Engineer: The target is a response regulator receiver domain-containing protein from Alphaproteobacteria.

Target sequence: MTQSILVAEDEMIVAYDLRDTVEEAGYRVEGPHAGISAAMFAFQKERPDLAILDVQLNDGMVFEFAAKLAEQGVPIIFHSGLHTHEEIAERFPGARTLEKPCPPAEMLDAVNDVLARAA

Starting minibinder sequence: SRRIMRKFVRVIEQVEKYLKKEGLPGNEELIELLKKLEKAIEEVFLKGKEKKPALKYAKELSKYEDGRSIKKQVEYLLSQ

The two are predicted to dock like this:
């Protein structure tokens, strides 16, 4: 079974760059989704194996959505700017955080590591 | 292995297609900037042209999207 990765990012060039990187590695991508509403709708239809989330999306902050993913055991990688790292660490102490900009190899290493630990 | 420039150009083209399908006001201006950036990047890597035009278009594009992520991505690409 091909593992699925939900990608939520409202900056479209970053979003499509992430999708291309992840798909090239052999994963199926759900998204990219520019907003929490679209990401939530996709999550309700099918639980992803991992989520890559920007902290700020076009319809708000992702933290409540991230909490719902965490409740369902979905591992999370936050792809965020520096000023949000403290809040992420407090609310999601087990989540992986990658600072923008993130080279493709670093993103793939994080994805592979997180998925291996979840298996 | 793929050239990092070809990957970025492919990504830009995917965004152009998304924006055309979306059809929102202002998308055509953004699409035109993306096309200019694409050509400027190709000219750097394929013809050895100067980097300044690509950096200019990346800066202009950053005004349409959140912050400076596209500008940083182009700066990274051009440093390769």
């Amino acid at each position: 079974m091909t593992q699925s990765i939900l990608v939520a990012e409202d900056e479209m060039i970053v979003a499509y760059d992430l999708r291309d990187t992840v798909e090239e590695a052999g994963y199926r991508v759900e998204g990219p989704h520019a907003g929490i509403s679209a990401a939530m709708f996709a999550f309700q239809k099918e639980r992803p194996d991992l989520a890559i989330l920007d902290v700020q999306l076009n319809d708000g902050m992702v933290f409540e959505f991230a909490a719902k993913l965490a409740e369902q055991g979905v591992p999370i990688i936050f792809h965020s700017g520096l000023h949000t790292h403290e809040e992420i660490a407090e609310r999601f102490p087990g989540a992986r955080t990658l600072e923008k900009p993130c080279p493709p190899a670093e993103m793939l290493d994080a994805v592979n590591d997180v998925l291996a630990r979840a298996a | 292995s793929r050239r990092i420039m070809r990957k970025f150009v492919r990504v830009i083209e995917q965004v152009e297609k998304y924006l055309k399908k979306e059809g929102l006001p202002g998308n055509e201006e953004l699409i035109e900037l993306l096309k200019k950036l694409e050509k400027a990047i190709e000219e750097v890597f394929l013809k050895g042209k100067e980097k300044k035009p690509a950096l200019k278009y990346a800066k202009e594009l950053s005004k349409y999207e959140d912050g400076r992520s596209i500008k940083k991505q182009v700066e990274y690409l051009l440093s390769q």

Analyst: Every structure and binding effect here comes from a prediction model, not a laboratory measurement.

Engineer: Do the binder changes R10->L and V11->R together strengthen binding?

Analyst: No, predicted binding gets far weaker. In the starting binder's first helix, R10 forms a salt bridge with target D20, and V11 rests against target Y16, D17 and D20. The variant cannot be placed reliably on the target. Losing the charge pair or crowding a snug site with arginine could be responsible. The starting design remains the parent sequence, the best so far and the basis for further changes.

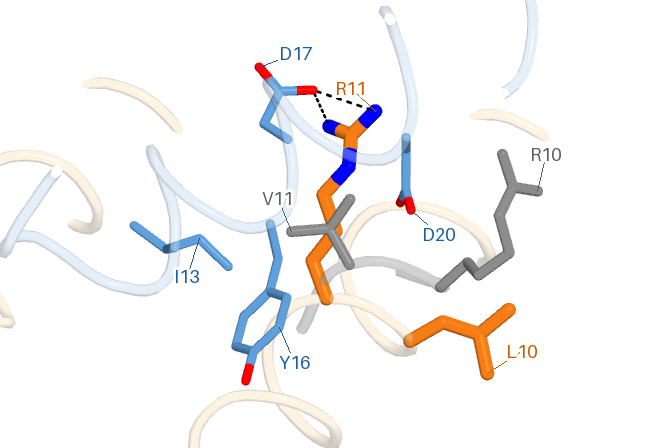
R10->L and V11->R near target I13, Y16, D17 and D20, with old side chains gray, new ones orange and target residues blue. In every panel, a dashed line is a polar contact in that particular model; the text counts only contacts that most of the models share.

Engineer: Is the Y76->W variant worse at binding than the parent sequence?

Analyst: No, it is predicted to be better. Tyrosine at this spot in the binder's fourth helix only grazes target P103, whereas tryptophan lies against both P103 and P104. Binder S69 also gains contact with target P101. Aromatic faces pack well on proline rings, and the larger indole probably covers them better. W76 is carried forward.

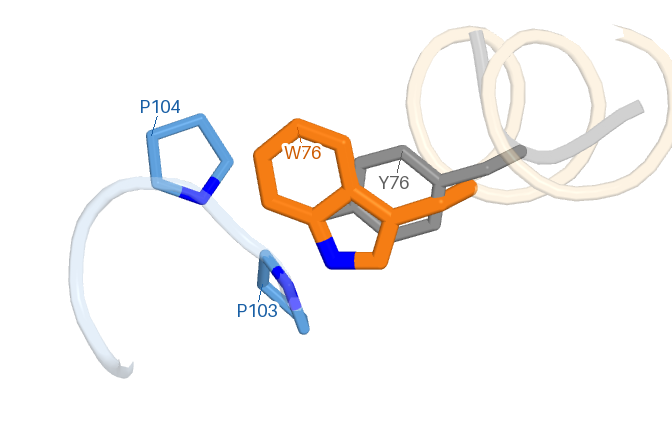
Y76->W beside target P103 and P104.

Engineer: Should I prioritize G67->F when choosing which binders to make?

Analyst: Yes, prioritize it; predicted binding rises. The loop glycine hardly reaches target E11 and I13, while phenylalanine settles against target M12 and I13. Binder F8 and V11 also pick up target I13, although binder S69 and K72 lose target P101. Covering the hydrophobic patch seems to outweigh the losses. F67 joins the parent sequence.

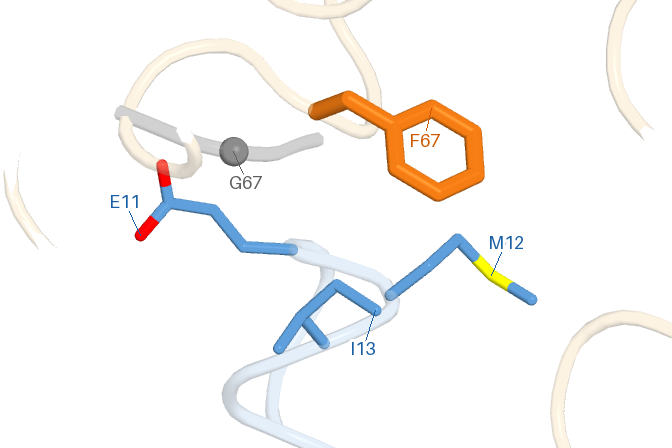
G67->F with target E11, M12 and I13.

Engineer: Which direction does binding move with S69->K?

Analyst: Downward, in the prediction. This fourth-helix serine hydrogen bonds to target E11 through both backbone and side chain. Lysine keeps the backbone bond, loses the other and puts a positive charge near target K100. The missing bond and the repulsion could each hurt, so S69 stays.

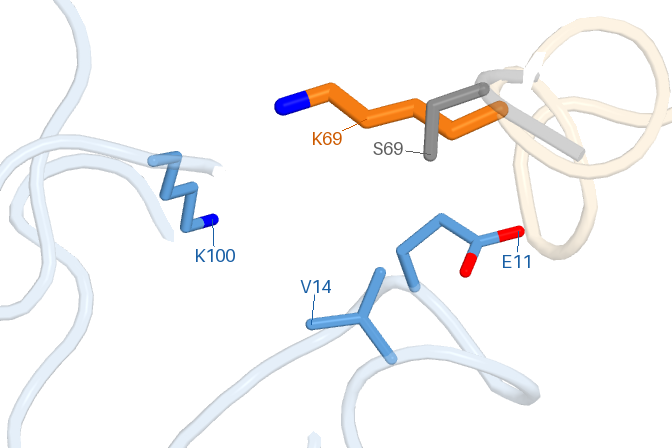
S69->K with target E11, V14 and K100.

Engineer: Would a variant with R10->M and F67->L bind better or worse than the parent sequence?

Analyst: Worse, as modelled. Methionine gives up the salt bridges that binder R10 makes with target D20 and E24. Leucine still covers target M12 and I13 and adds a backbone hydrogen bond to target E11. Binder K7 also shifts its salt bridge from target D17 to E24. The lost charge is a plausible cause, but the changes are not separated, and neither is kept.

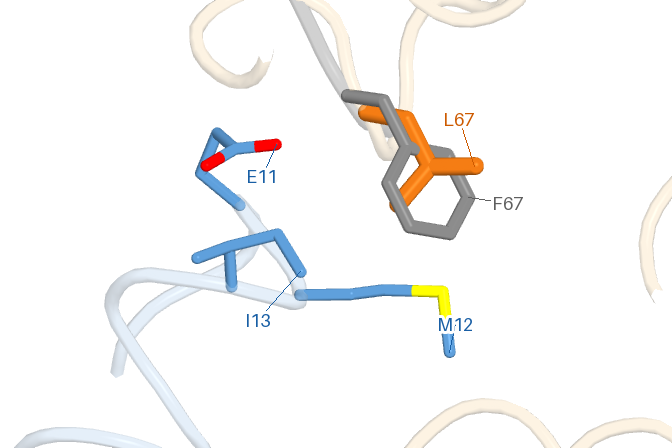
F67->L near target E11, M12 and I13.

Engineer: Consider K7->R. Does it raise, lower or preserve binding?

Analyst: It lowers predicted binding. The first-helix lysine pairs with target D17 and D20. Arginine pairs with target D17 and E24 instead, and binder R10 loses its own bridge to target D20. The charge is the same, but the longer side chain appears to draw the network away from that aspartate. K7 stays.

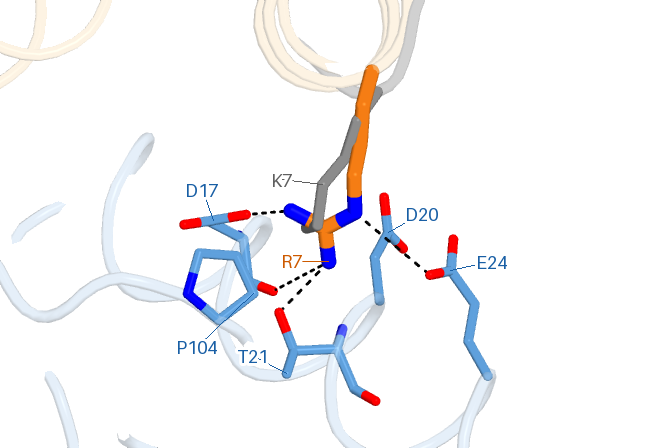
K7->R among target D17, D20, T21, E24 and P104.

Engineer: Do F8->M and Q73->I together strengthen binding?

Analyst: Yes, they strengthen predicted binding. In the binder's first helix, M8 only brushes target I13, which F8 packs against. In the fourth, I73 contacts target I13 just as glutamine does. A nonpolar side chain may suit that hydrophobic neighbor better, though this variant cannot assign the credit. Both changes are carried forward.

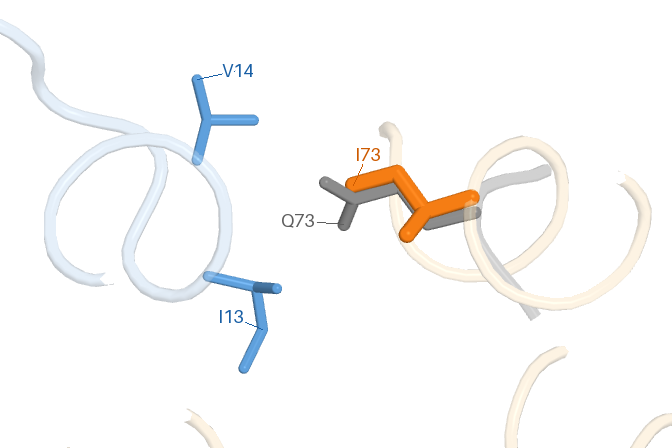
Q73->I beside target I13 and V14.

Engineer: Is the V15->M variant worse at binding than the parent sequence?

Analyst: No, it is computed to be better. Both side chains reach from the first helix to target M12, I13 and Y16, but flexible, longer methionine may fill the space more fully. Other contacts adjust: binder K7 gains packing against target T21 and P104, binder R10 regains a bridge to target E24, and binder F67 leaves target M12. M15 enters the parent sequence.

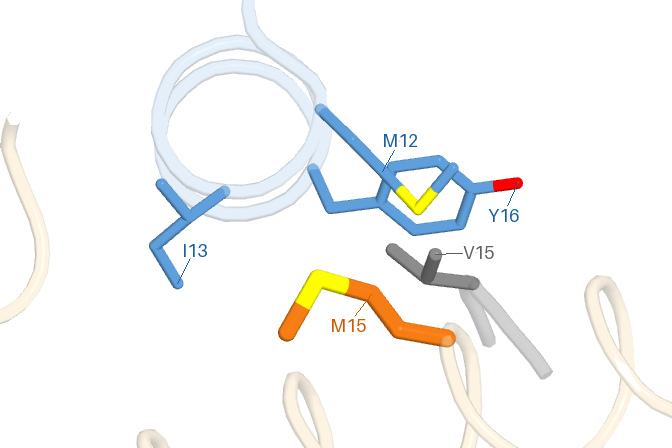
V15->M with target M12, I13 and Y16.

Engineer: Should I prioritize M15->V combined with Y18->E?

Analyst: No, deprioritize it; expected binding falls. Binder Y18, also in the first helix, covers target M12 and Y16, while glutamate reaches only Y16. Valine keeps methionine's partners but undoes a favorable change, and binder K7 loses its bridge to target D20. Glutamate's share of the decline is therefore unclear. M15 and Y18 stay.

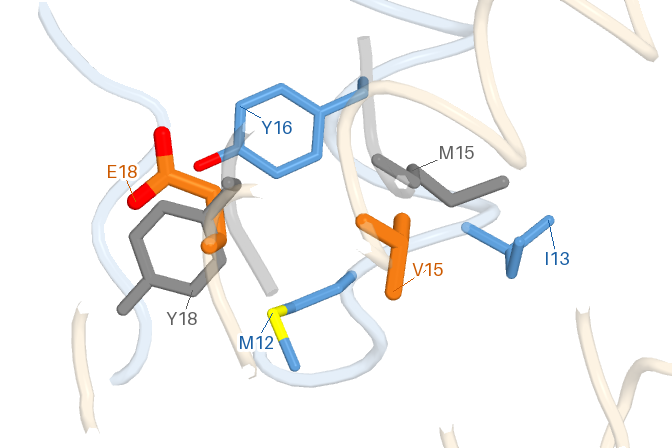
M15->V and Y18->E near target M12, I13 and Y16.

Engineer: Which direction does binding move with K7->R plus R68->S?

Analyst: Sharply downward, by prediction. Arginine at binder position 7 again trades the bridge to target D20 for one to E24. In the fourth helix, serine hydrogen bonds to target E11 but lacks the packing and salt bridge of binder R68. Binder L19 and D66 also lose their hold on target M12. The drop is larger than with K7->R alone, suggesting that serine contributes, though the parent sequence differs. Neither change is kept.

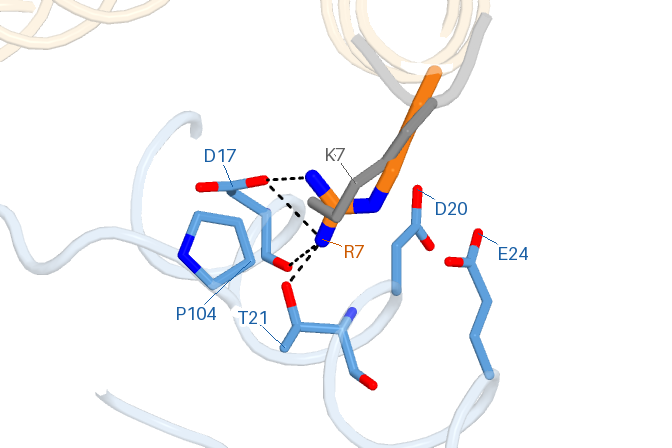
K7->R with target D17, D20, T21, E24 and P104.

Engineer: Would the I73->Q variant bind better or worse than the parent sequence?

Analyst: Far worse, according to the model. Binder I73 now rests on target P101, and with glutamine no dependable binding arrangement emerges. This supports a role for isoleucine in the earlier paired gain, perhaps through nonpolar packing. Earlier designs do dock with Q73, so the size of the effect seems to depend on the surrounding sequence. I73 stays.

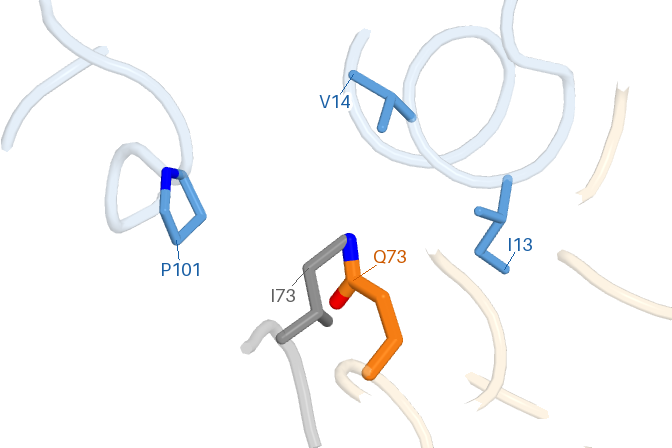
I73->Q near target I13, V14 and P101.

Engineer: Consider E50->S. Does it raise, lower or preserve binding?

Analyst: It lowers computed binding. Neither side chain at this binder loop position makes lasting contact with the target, so the contacts do not explain the result. E50 is retained.

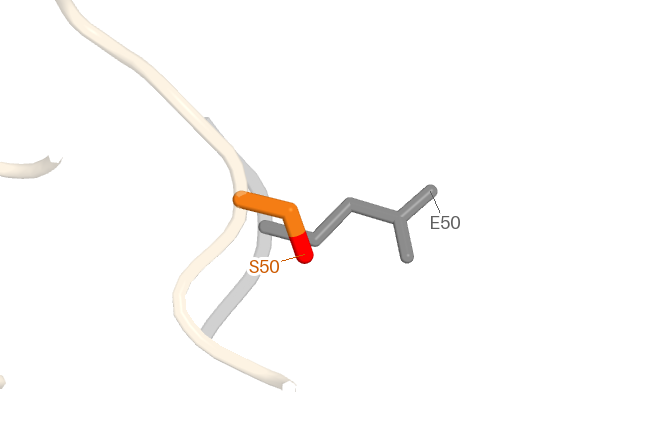
E50->S, with no target residue close enough to draw.

Engineer: Does R10->V strengthen binding?

Analyst: No, predicted binding gets much weaker. Arginine's salt bridges to target D20 and E24 disappear, and valine finds no stable partner. Binder K7 also loses its hydrogen bond to the backbone of target D17. With position 10 changed alone, the likely lesson is that this acidic patch needs a long, positive side chain, which fits the leucine and methionine variants too. R10 stays.

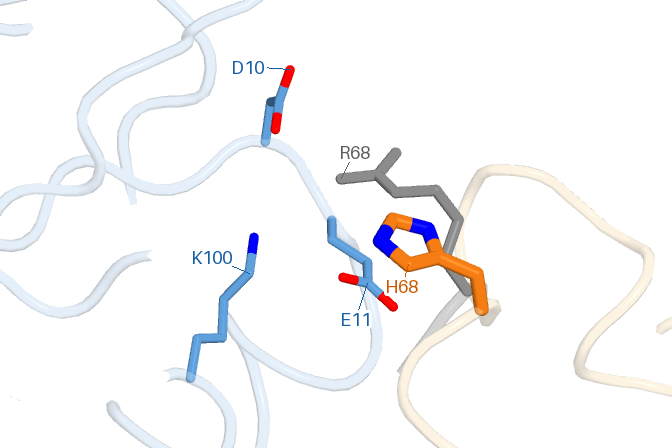
R68->H at a separate binder site, near target D10, E11 and K100.

Engineer: That separate change, R68->H, comes just before R10->V in the series. Is it worse at binding than the same parent sequence?

Analyst: No, it is predicted to be equivalent. Histidine keeps the backbone hydrogen bond and packing with target E11, and replaces the salt bridge with a hydrogen bond. It also removes the like-charge approach to target K100, so the cost and benefit may cancel. R68 is retained, though its charge looks more dispensable than that of binder R10.

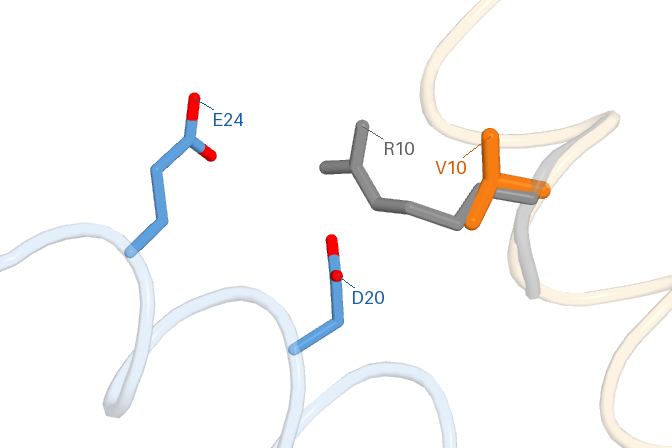
R10->V beside target D20 and E24.

Engineer: Should I prioritize R3->Y?

Analyst: There is no particular reason to; predicted binding is about unchanged. Near the start of the binder's first helix, arginine forms a salt bridge with target E24. Tyrosine hydrogen bonds to that glutamate and leans against it, apparently a fair exchange. The parent sequence keeps R3.

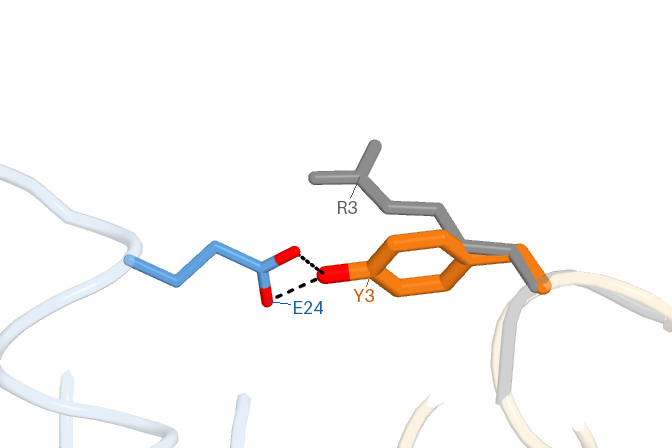
R3->Y beside target E24.

Engineer: Which direction does binding move with Y18->E and I73->Q together?

Analyst: Steeply downward in the model, and the binder sits differently. Its residue 18 loses target M12, hydrogen bonds to target Y16 and pairs with target R19. Its residue 73 leaves target P101 and bonds to the backbone of target D10 and M12. These polar contacts belong to another arrangement and apparently do not replace the original packing. I73->Q is very costly alone, so glutamate's role remains uncertain. Neither is kept.

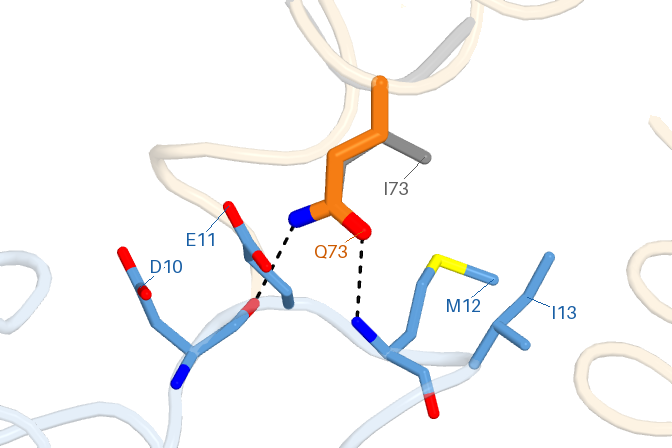
I73->Q near target D10, E11, M12 and I13, with the old binder laid onto the new pose.

Engineer: Would the E65->R variant bind better or worse than the parent sequence?

Analyst: Neither; it is predicted to be about the same. Both side chains only skim target E11 from a binder loop, probably too loosely for the charge reversal to matter. E65 stays.

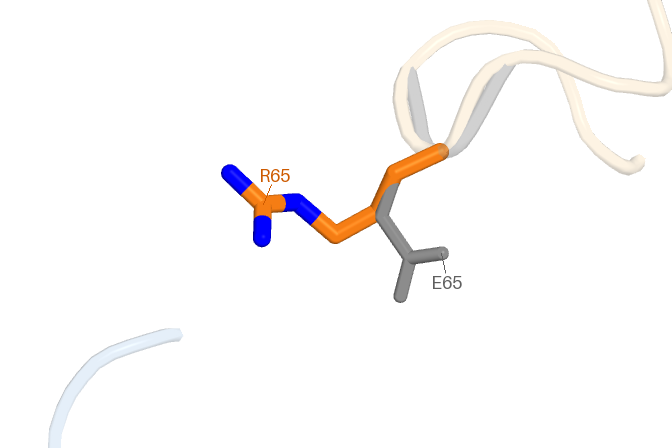
E65->R, with no target residue near enough to show.

Engineer: Consider I70->T. Does it raise, lower or preserve binding?

Analyst: It greatly lowers predicted binding. The fourth-helix isoleucine presses against target I13, which the smaller, more polar threonine scarcely reaches. Binder D66 loses its backbone hydrogen bond with target I13, and binder F67 shifts from target I13 to M12. Binder M8 and I73 gain contact with target I13 without rescuing the variant. I70 may both cover that residue and position the neighboring binder loop, and it stays.

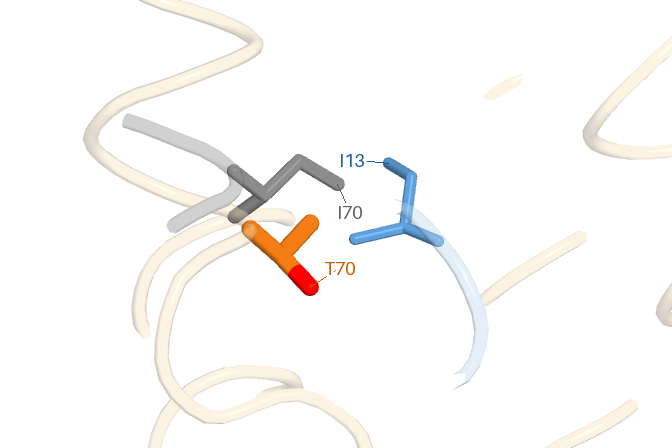
I70->T beside target I13.

Engineer: Which design is best overall?

Analyst: The one carrying F8->M, V15->M, G67->F, Q73->I and Y76->W. It is predicted to bind far better than the start, with a confidently modelled interface.

Final sequence: SRRIMRKMVRVIEQMEKYLKKEGLPGNEELIELLKKLEKAIEEVFLKGKEKKPALKYAKELSKYEDFRSIKKIVEWLLSQ

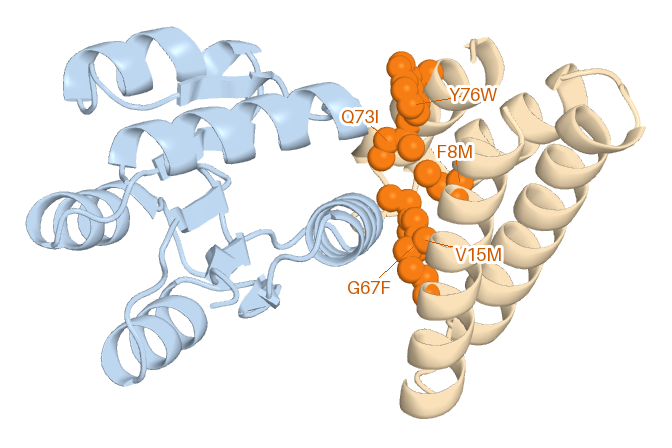
The final complex, with the target pale blue, the binder pale orange and side chains that differ from the start as orange spheres.

Engineer: What does this target want from a binder?

Analyst: The predictions favor hydrophobic cover over target M12, I13 and Y16, supplied by binder V11, M15, Y18, L19, F67 and I70, with backbone hydrogen bonds from binder D66 alongside. At the target's prolines, they favor nonpolar binder I73 against P101 and a broad aromatic, binder W76, over P103 and P104.

For the target's acidic D17, D20 and E24, they favor lysine at binder position 7 and arginine at 10. Beside target E11, a small hydrogen-bonding residue suits binder position 69. Binder positions 3, 65 and 68 tolerate tyrosine, arginine and histidine respectively.

The predictions argue against removing the charge at binder position 10, swapping lysine for arginine at 7, putting lysine at 69 near target K100, or making 70 or 73 polar. They also favor keeping binder E50, even though it has no steady contact with the target.